Scientist: The target is region 2 of a sigma-70 factor from Micromonosporaceae, and the binder is a nanobody, numbered sequentially along its chain.

Target: MRADAEREYVEYARAGVPRLQRLAYTLCGDAHRASDLVQNTLVKLYTRWHRIRTVEHLDAYVRKMLLRQFLIEQRNPCARIRLSREVSNGG

Starting nanobody: QVQLVESGGGLVQPGGRLRLSCAASGFTESIALVQWYRQSPGTERELVAAIFIEGSLVDYGDSVKGRFTISRDNAKTTVYLEMNSLKPEDTATYYCSAFAGAKQYWGRGTQVTVSS

Predicted complex (target, then binder):
Amino acid sequence: MRADAEREYVEYARAGVPRLQRLAYTLCGDAHRASDLVQNTLVKLYTRWHRIRTVEHLDAYVRKMLLRQFLIEQRNPCARIRLSREVSNGG
Amino acid sequence: QVQLVESGGGLVQPGGRLRLSCAASGFTESIALVQWYRQSPGTERELVAAIFIEGSLVDYGDSVKGRFTISRDNAKTTVYLEMNSLKPEDTATYYCSAFAGAKQYWGRGTQVTVSS
């Protein structure tokens, strides 16, 4: 990732953490689990930043990433998420 | 004391429509997320739809996208599932689930049967 894009990511993530933490807390009910959810979401955002940084309604997009991450982890906390999705709960 | 009650299930012909309701009561913590699941005998529960109560962000299972719509009452105790263009494969027990205070709660389900 180029240095200018990386600075933009850091600024966005820093400004967005309080909002994402509040959203995550309403789902997890625990500050530590909420922080873990936000962190996992931000890691995905970082790896995809080049594609995502220019989407319309970036904040809404990132909220959806957090929600989808929660749904994935809630259903398959032991990293069965890709297998379940690909084989329709084959296990 | 905490209760989720599904209603609106029934028998309908293919191509028909139904509206399911999930009424929540007795919650002392705010409900953050409501989901609809469905299950046919001998299968695992399948996520049908989800709604985040604040902000009305929604998501759908692939098999129902475009046919089903999840929504909520602004008085805030009821979540709906509008089911259109129903197919025999939509036949299942439909369950409401809610997340509040880091706990997941379940209703007892309502039966939907799509048959000629």

What is the site like?

Colleague: It is mostly helical, with the target's Leu27, Leu67, Phe70 and Leu71 offering a hydrophobic surface among polar residues and arginines. All structures and binding effects here are computed from modelled interfaces, not measured.

Scientist: The first variant is F52P/G55S, in CDR2. The binder's Phe52 rests on the target's Leu23 and Leu27, while Gly55 has no steady partner. Is it true that this variant and the start bind about equally?

Colleague: No, the variant is predicted to bind worse, and the start remains our baseline. No reliable pose emerges. Proline removes an aromatic ring and constrains the backbone, which may hurt, though the serine could contribute.

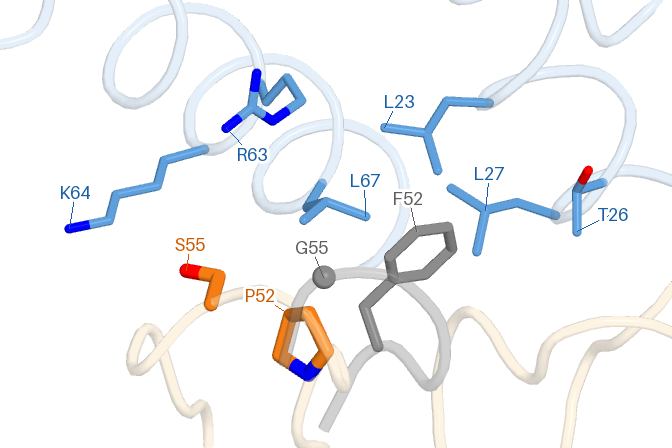
F52P/G55S near the target's Leu23, Leu27 and Leu67, with old side chains gray, new ones orange and target residues blue. Each close-up shows one of several predicted models, with close polar atoms joined by dashes; some don't hold up in repeat predictions, and the text doesn't count them.

Scientist: In CDR3, Phe99 lies against the target's Phe70, and Ala102 against its Gly29. Does F99K/A102G leave binding unchanged?

Colleague: No, predicted binding rises greatly, making this the baseline. Lys99 lies along the target's Leu27 and Phe70 and hydrogen-bonds to the Leu27 backbone. Gly102 forms a backbone-to-backbone hydrogen bond with the target's Thr26. The pose shifts, and the binder's Asp59 gains a salt bridge to Arg75. Lysine offers both a greasy stem and a polar tip, and glycine may let the loop approach closely, but their contributions can't be separated.

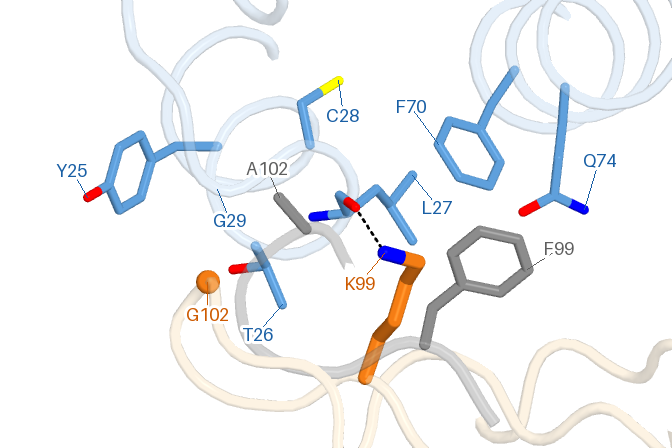
F99K/A102G beside the target's Thr26, Leu27, Gly29 and Phe70.

Scientist: Leu33, in CDR1, contacts the target's Leu27 and Phe70, and Gly102 has that backbone bond. Does L33R/G102I weaken the interaction?

Colleague: Yes, severely in the prediction, so the baseline stays. The variant finds no dependable placement. A charge on the hydrophobic patch could be responsible, as could a branched side chain where the backbones meet.

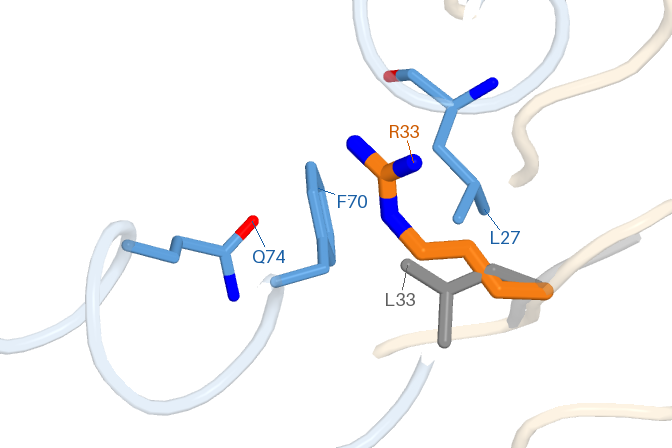
L33R laid onto the earlier pose, near the target's Leu27, Phe70 and Gln74.

Scientist: Ala32, in CDR1, only grazes the target's Thr26 and Leu27, and Ala100, in CDR3, has no consistent contact. True or false: A32L/A100G would boost affinity.

Colleague: True, predicted affinity goes up, and both replacements join the baseline. Leu32 packs against the target's Leu27 and Gly100 brushes Thr26, although Lys99 loses its packing with Leu27. The longer leucine plausibly fills space alanine leaves empty, and glycine may help the loop settle.

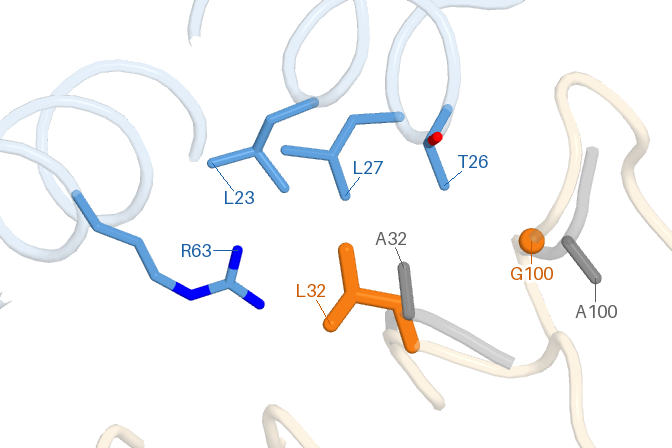
A32L/A100G near the target's Leu23, Thr26 and Leu27.

Scientist: Take L32V/G101F. Leu32 sits on the target's Leu27, and Gly101, in CDR3, skims Thr26. Does it cost us anything?

Colleague: Yes, much of the predicted binding, so neither is kept. Val32 meets Thr26 instead of Leu27, and Phe101 still only skims Thr26. A new salt bridge between the binder's Glu54 and the target's Arg63 doesn't compensate. Valine may be too short, and the added ring finds little to hold.

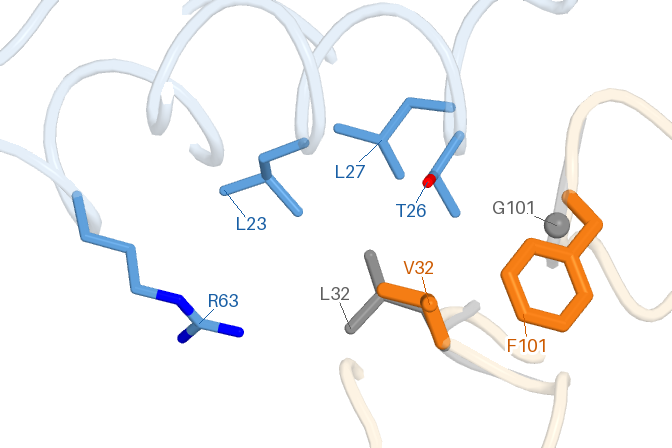
L32V/G101F near the target's Thr26, Leu27 and Arg63.

Scientist: Asp59, in CDR2, touches the target's Leu71 and forms a salt bridge with Arg75, while Gly100 brushes Thr26. Say whether D59M/G100L raises binding.

Colleague: It doesn't; predicted binding falls sharply, and we keep the baseline. The pose is uncertain. Methionine cannot supply the charge that pairs with arginine, and leucine may crowd CDR3.

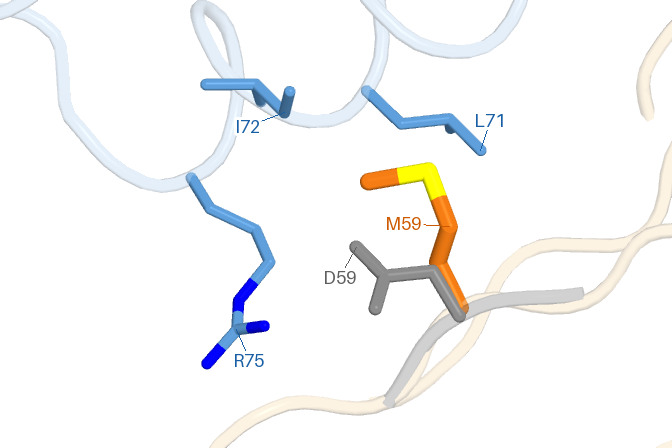
D59M laid onto the earlier pose, beside the target's Leu71, Ile72 and Arg75.

Scientist: Leu33 covers the target's Leu27 and Phe70, and Phe52 now spans Leu27, Leu67 and Leu71. Suppose I claim L33N/F52Y binds about as well as the baseline.

Colleague: The prediction says otherwise: it binds far worse and is dropped. No convincing complex forms. Both replacements bring polar groups to a hydrophobic surface, where burying them without hydrogen-bond partners would be costly.

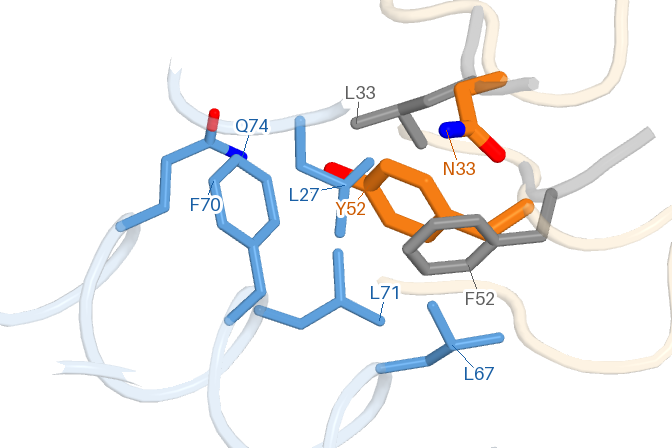
L33N/F52Y laid onto the earlier pose, near the target's Leu27, Leu67, Phe70 and Leu71.

Scientist: Leu57, in CDR2, leans on the target's Leu67, Arg68 and Leu71, and Gly100 lightly touches Thr26. Is binding unchanged with L57I/G100R?

Colleague: No, it is predicted to go down, so the baseline holds. Ile57 contacts the target's Lys64, Leu67 and Arg68, while Arg100 finds no steady partner. The arginine may disturb the loop for no return, but this pair alone can't assign blame.

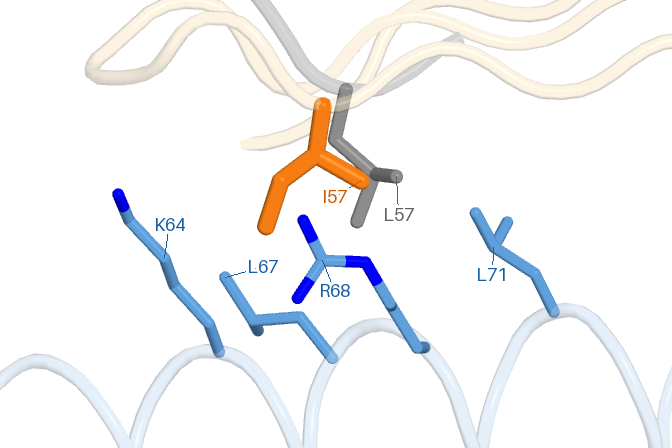
L57I beside the target's Lys64, Leu67, Arg68 and Leu71.

Scientist: What about L32P/D59E, where Leu32 meets the target's Leu27 and Asp59 meets Leu71 and Arg75? Does it weaken the interaction?

Colleague: Yes, the modelled interaction is much weaker, and the variant is set aside. Its placement is unresolved. Proline may distort CDR1, and glutamate, though still acidic, may reach too far for the same salt bridge.

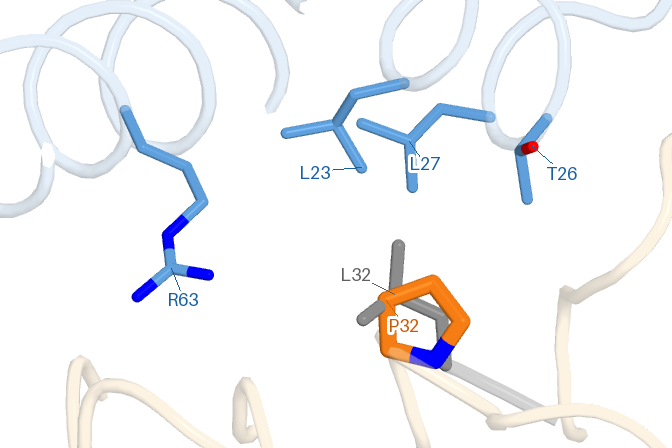
L32P near the target's Leu23, Thr26 and Leu27.

Scientist: L33N/D59S replaces the leucine on the target's Leu27 and Phe70 and the aspartate paired with Arg75. True or false: affinity improves.

Colleague: False; expected affinity declines, and the baseline stands. The nanobody adopts a different pose, with Asn33 hydrogen-bonding to the target's Gln39, and Ser59 touching its His32 and hydrogen-bonding to Asp36. These polar contacts apparently don't make up for the original packing and salt bridge.

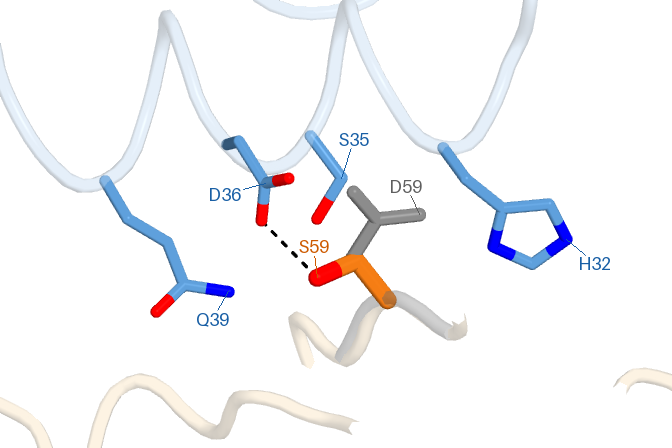
D59S near the target's His32, Asp36 and Gln39, with the old binder laid onto the new pose.

Scientist: Leu57 lies on the target's Leu67, Arg68 and Leu71, and Gly101 just reaches Thr26. Is there a cost to L57F/G101S?

Colleague: Yes, a large predicted loss, so we pass over it. There is no trustworthy pose to inspect. The ring may be too bulky against the helix, or serine may restrict a turn that needs glycine.

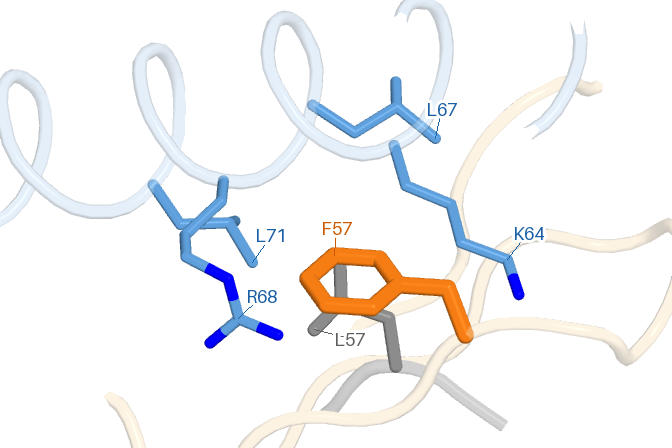
L57F beside the target's Leu67, Arg68 and Leu71.

Scientist: Gly100 grazes the target's Thr26, and Gly102 bonds to its backbone. Does G100L/G102Q raise binding?

Colleague: No, it lowers predicted binding greatly and isn't carried forward. Leu100 has no stable contact, and Gln102 lies on the target's Tyr25 and Thr26 without the backbone bond. The pose shifts: Lys99 trades Phe70 for Leu27 and a hydrogen bond to the Thr26 backbone, Leu32 leaves Leu27, and the binder's Gln35 loses its hydrogen bond to Gln74. Added bulk in CDR3 seems to displace the wider interface.

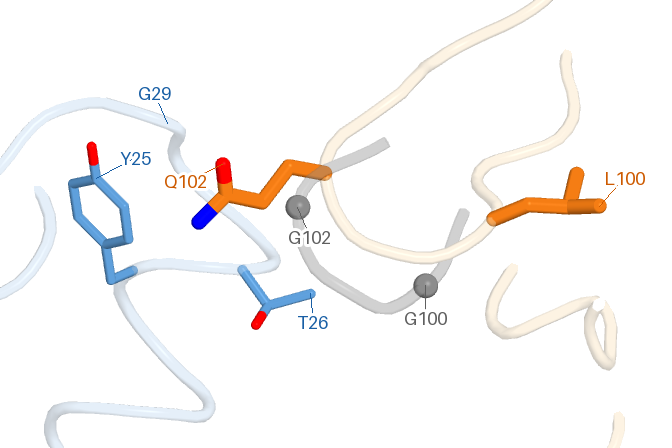
G100L/G102Q near the target's Tyr25, Thr26 and Gly29.

Scientist: Consider L57I/Q104T. Leu57 touches the target's Leu67, Arg68 and Leu71, while Gln104, in CDR3, has no regular partner. Would you say it binds about like the baseline?

Colleague: No, it is predicted to bind better and becomes the baseline. Ile57 again contacts Lys64, Leu67 and Arg68, Thr104 makes no steady contact, and Asp59 loses its touch on Leu71. Isoleucine's branching may suit this helix, or threonine may act indirectly; the contacts don't settle it. The result also casts suspicion on arginine in L57I/G100R.

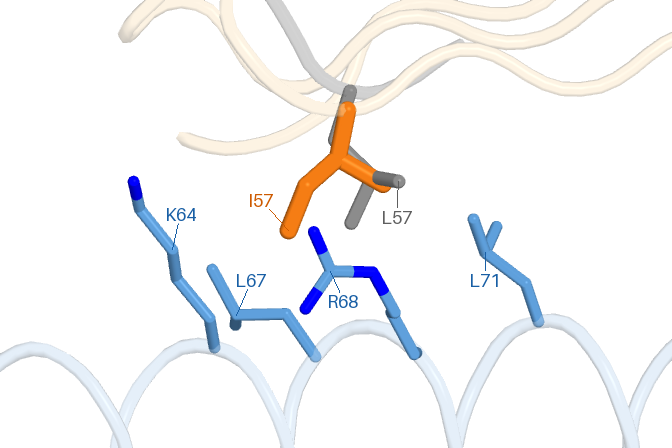
L57I against the target's Lys64, Leu67 and Arg68.

Scientist: Leu32 rests on the target's Leu27, and Ile57 on Lys64, Leu67 and Arg68. Does reverting both, with L32A/I57L, leave binding unchanged?

Colleague: No, computed binding drops, so Leu32 and Ile57 stay. Ala32 hardly reaches Thr26 and Leu27, and Leu57 keeps Leu67 and Arg68 but misses Lys64. Asp59 regains Leu71 and Lys99 regains Leu27, which apparently can't offset the lost packing.

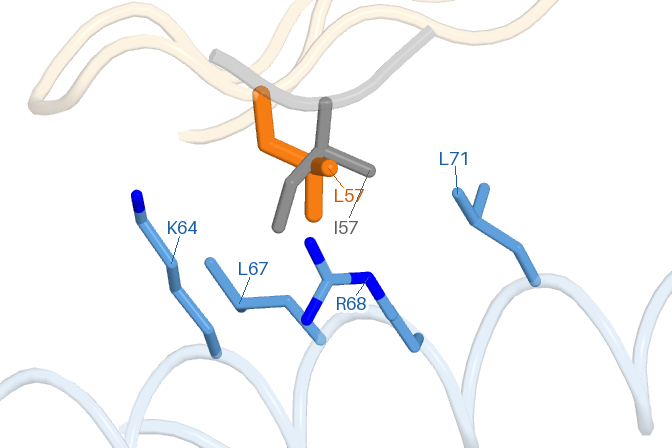
I57L beside the target's Lys64, Leu67, Arg68 and Leu71.

Scientist: Leu33 sits on the target's Leu27 and Phe70, and Phe52 on Leu27, Leu67 and Leu71. Is the interaction weaker with L33M/F52E?

Colleague: Yes, much weaker in the prediction, leaving the baseline in place. Met33 contacts Phe70 and Leu71, Glu52 touches Leu67 and forms a salt bridge with the target's Arg63, and Asp59 picks up Leu71. Neither new residue covers Leu27, and an exposed salt bridge is probably a poor trade for that.

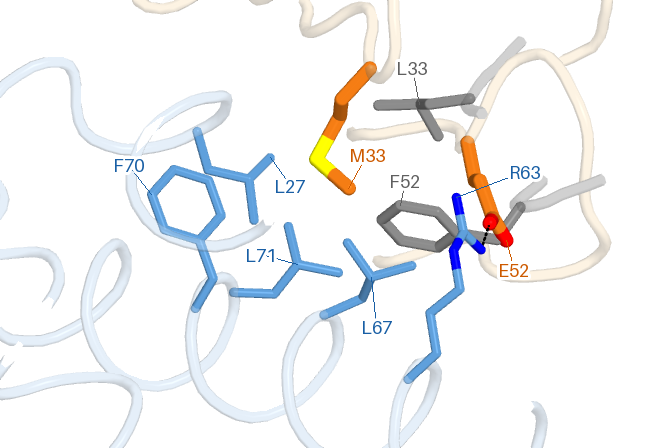
L33M/F52E near the target's Leu27, Arg63, Leu67 and Phe70.

Scientist: Leu32 contacts the target's Leu27, and Gly102 holds the Thr26 backbone. True or false: L32T/G102V would boost affinity.

Colleague: False; predicted affinity falls steeply, and the baseline is retained. Thr32 has no lasting contact, and Val102 presses on the target's Tyr25 and Thr26 without the backbone bond. Phe52 gains Phe70 and Asp59 packs against Leu71 and Arg75, but Leu33 loses Leu27 and Lys99 loses Phe70. Threonine is probably too short and polar, and valine may hold the backbones apart.

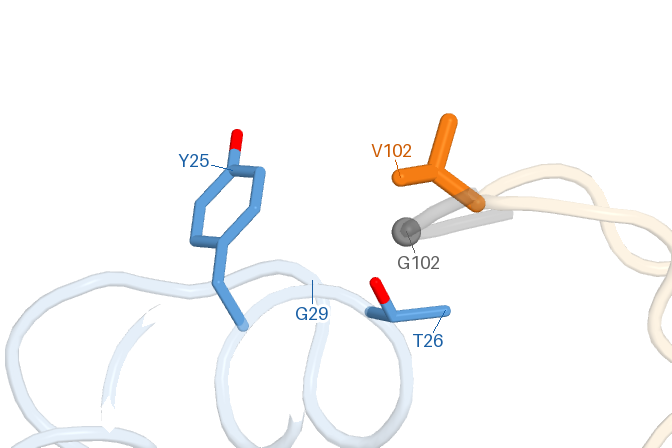
G102V beside the target's Tyr25, Thr26 and Gly29.

Scientist: Which design comes out best?

Colleague: The one carrying A32L/L57I/F99K/A100G/A102G/Q104T. It is predicted to bind far better than the start, with a confidently modelled interface.

Final nanobody: QVQLVESGGGLVQPGGRLRLSCAASGFTESILLVQWYRQSPGTERELVAAIFIEGSIVDYGDSVKGRFTISRDNAKTTVYLEMNSLKPEDTATYYCSAKGGGKTYWGRGTQVTVSS

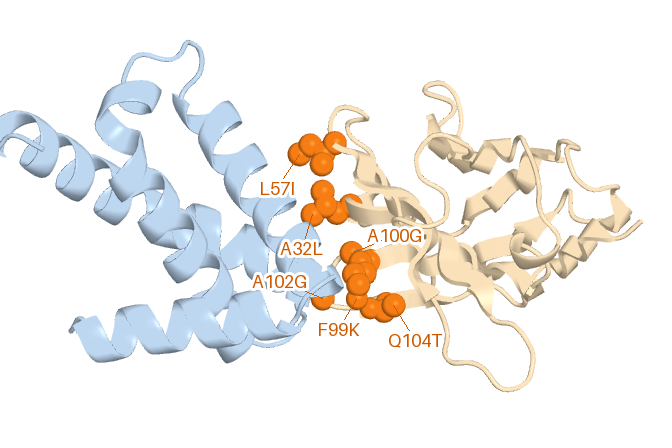
The final complex, with the target pale blue, the binder pale orange and side chains that differ from the start as orange spheres.

Scientist: So what does this target want from a binder?

Colleague: The predictions favor a hydrophobic center, with the binder's Leu32, Leu33 and Phe52 covering the target's Leu27 and, between them, reaching Leu67, Phe70 and Leu71. Ile57 extends this along Lys64, Leu67 and Arg68, and Lys99 lies against Phe70. Polar contacts complete it: the binder's Gln35 hydrogen-bonds to Gln74, while Asp59, Asp62 and the backbone of Tyr60 engage Arg75. In CDR3, they favor glycines at positions 100 to 102, with Gly102 bonding to the target's Thr26 backbone.

Since the replacements come in pairs, single-position preferences remain inferences. Still, the predictions argue against bulk in that glycine stretch, shorter side chains at 32, polar or charged ones at 33 and 52, proline at 32 or 52, a ring at 57, and giving up the aspartate at 59.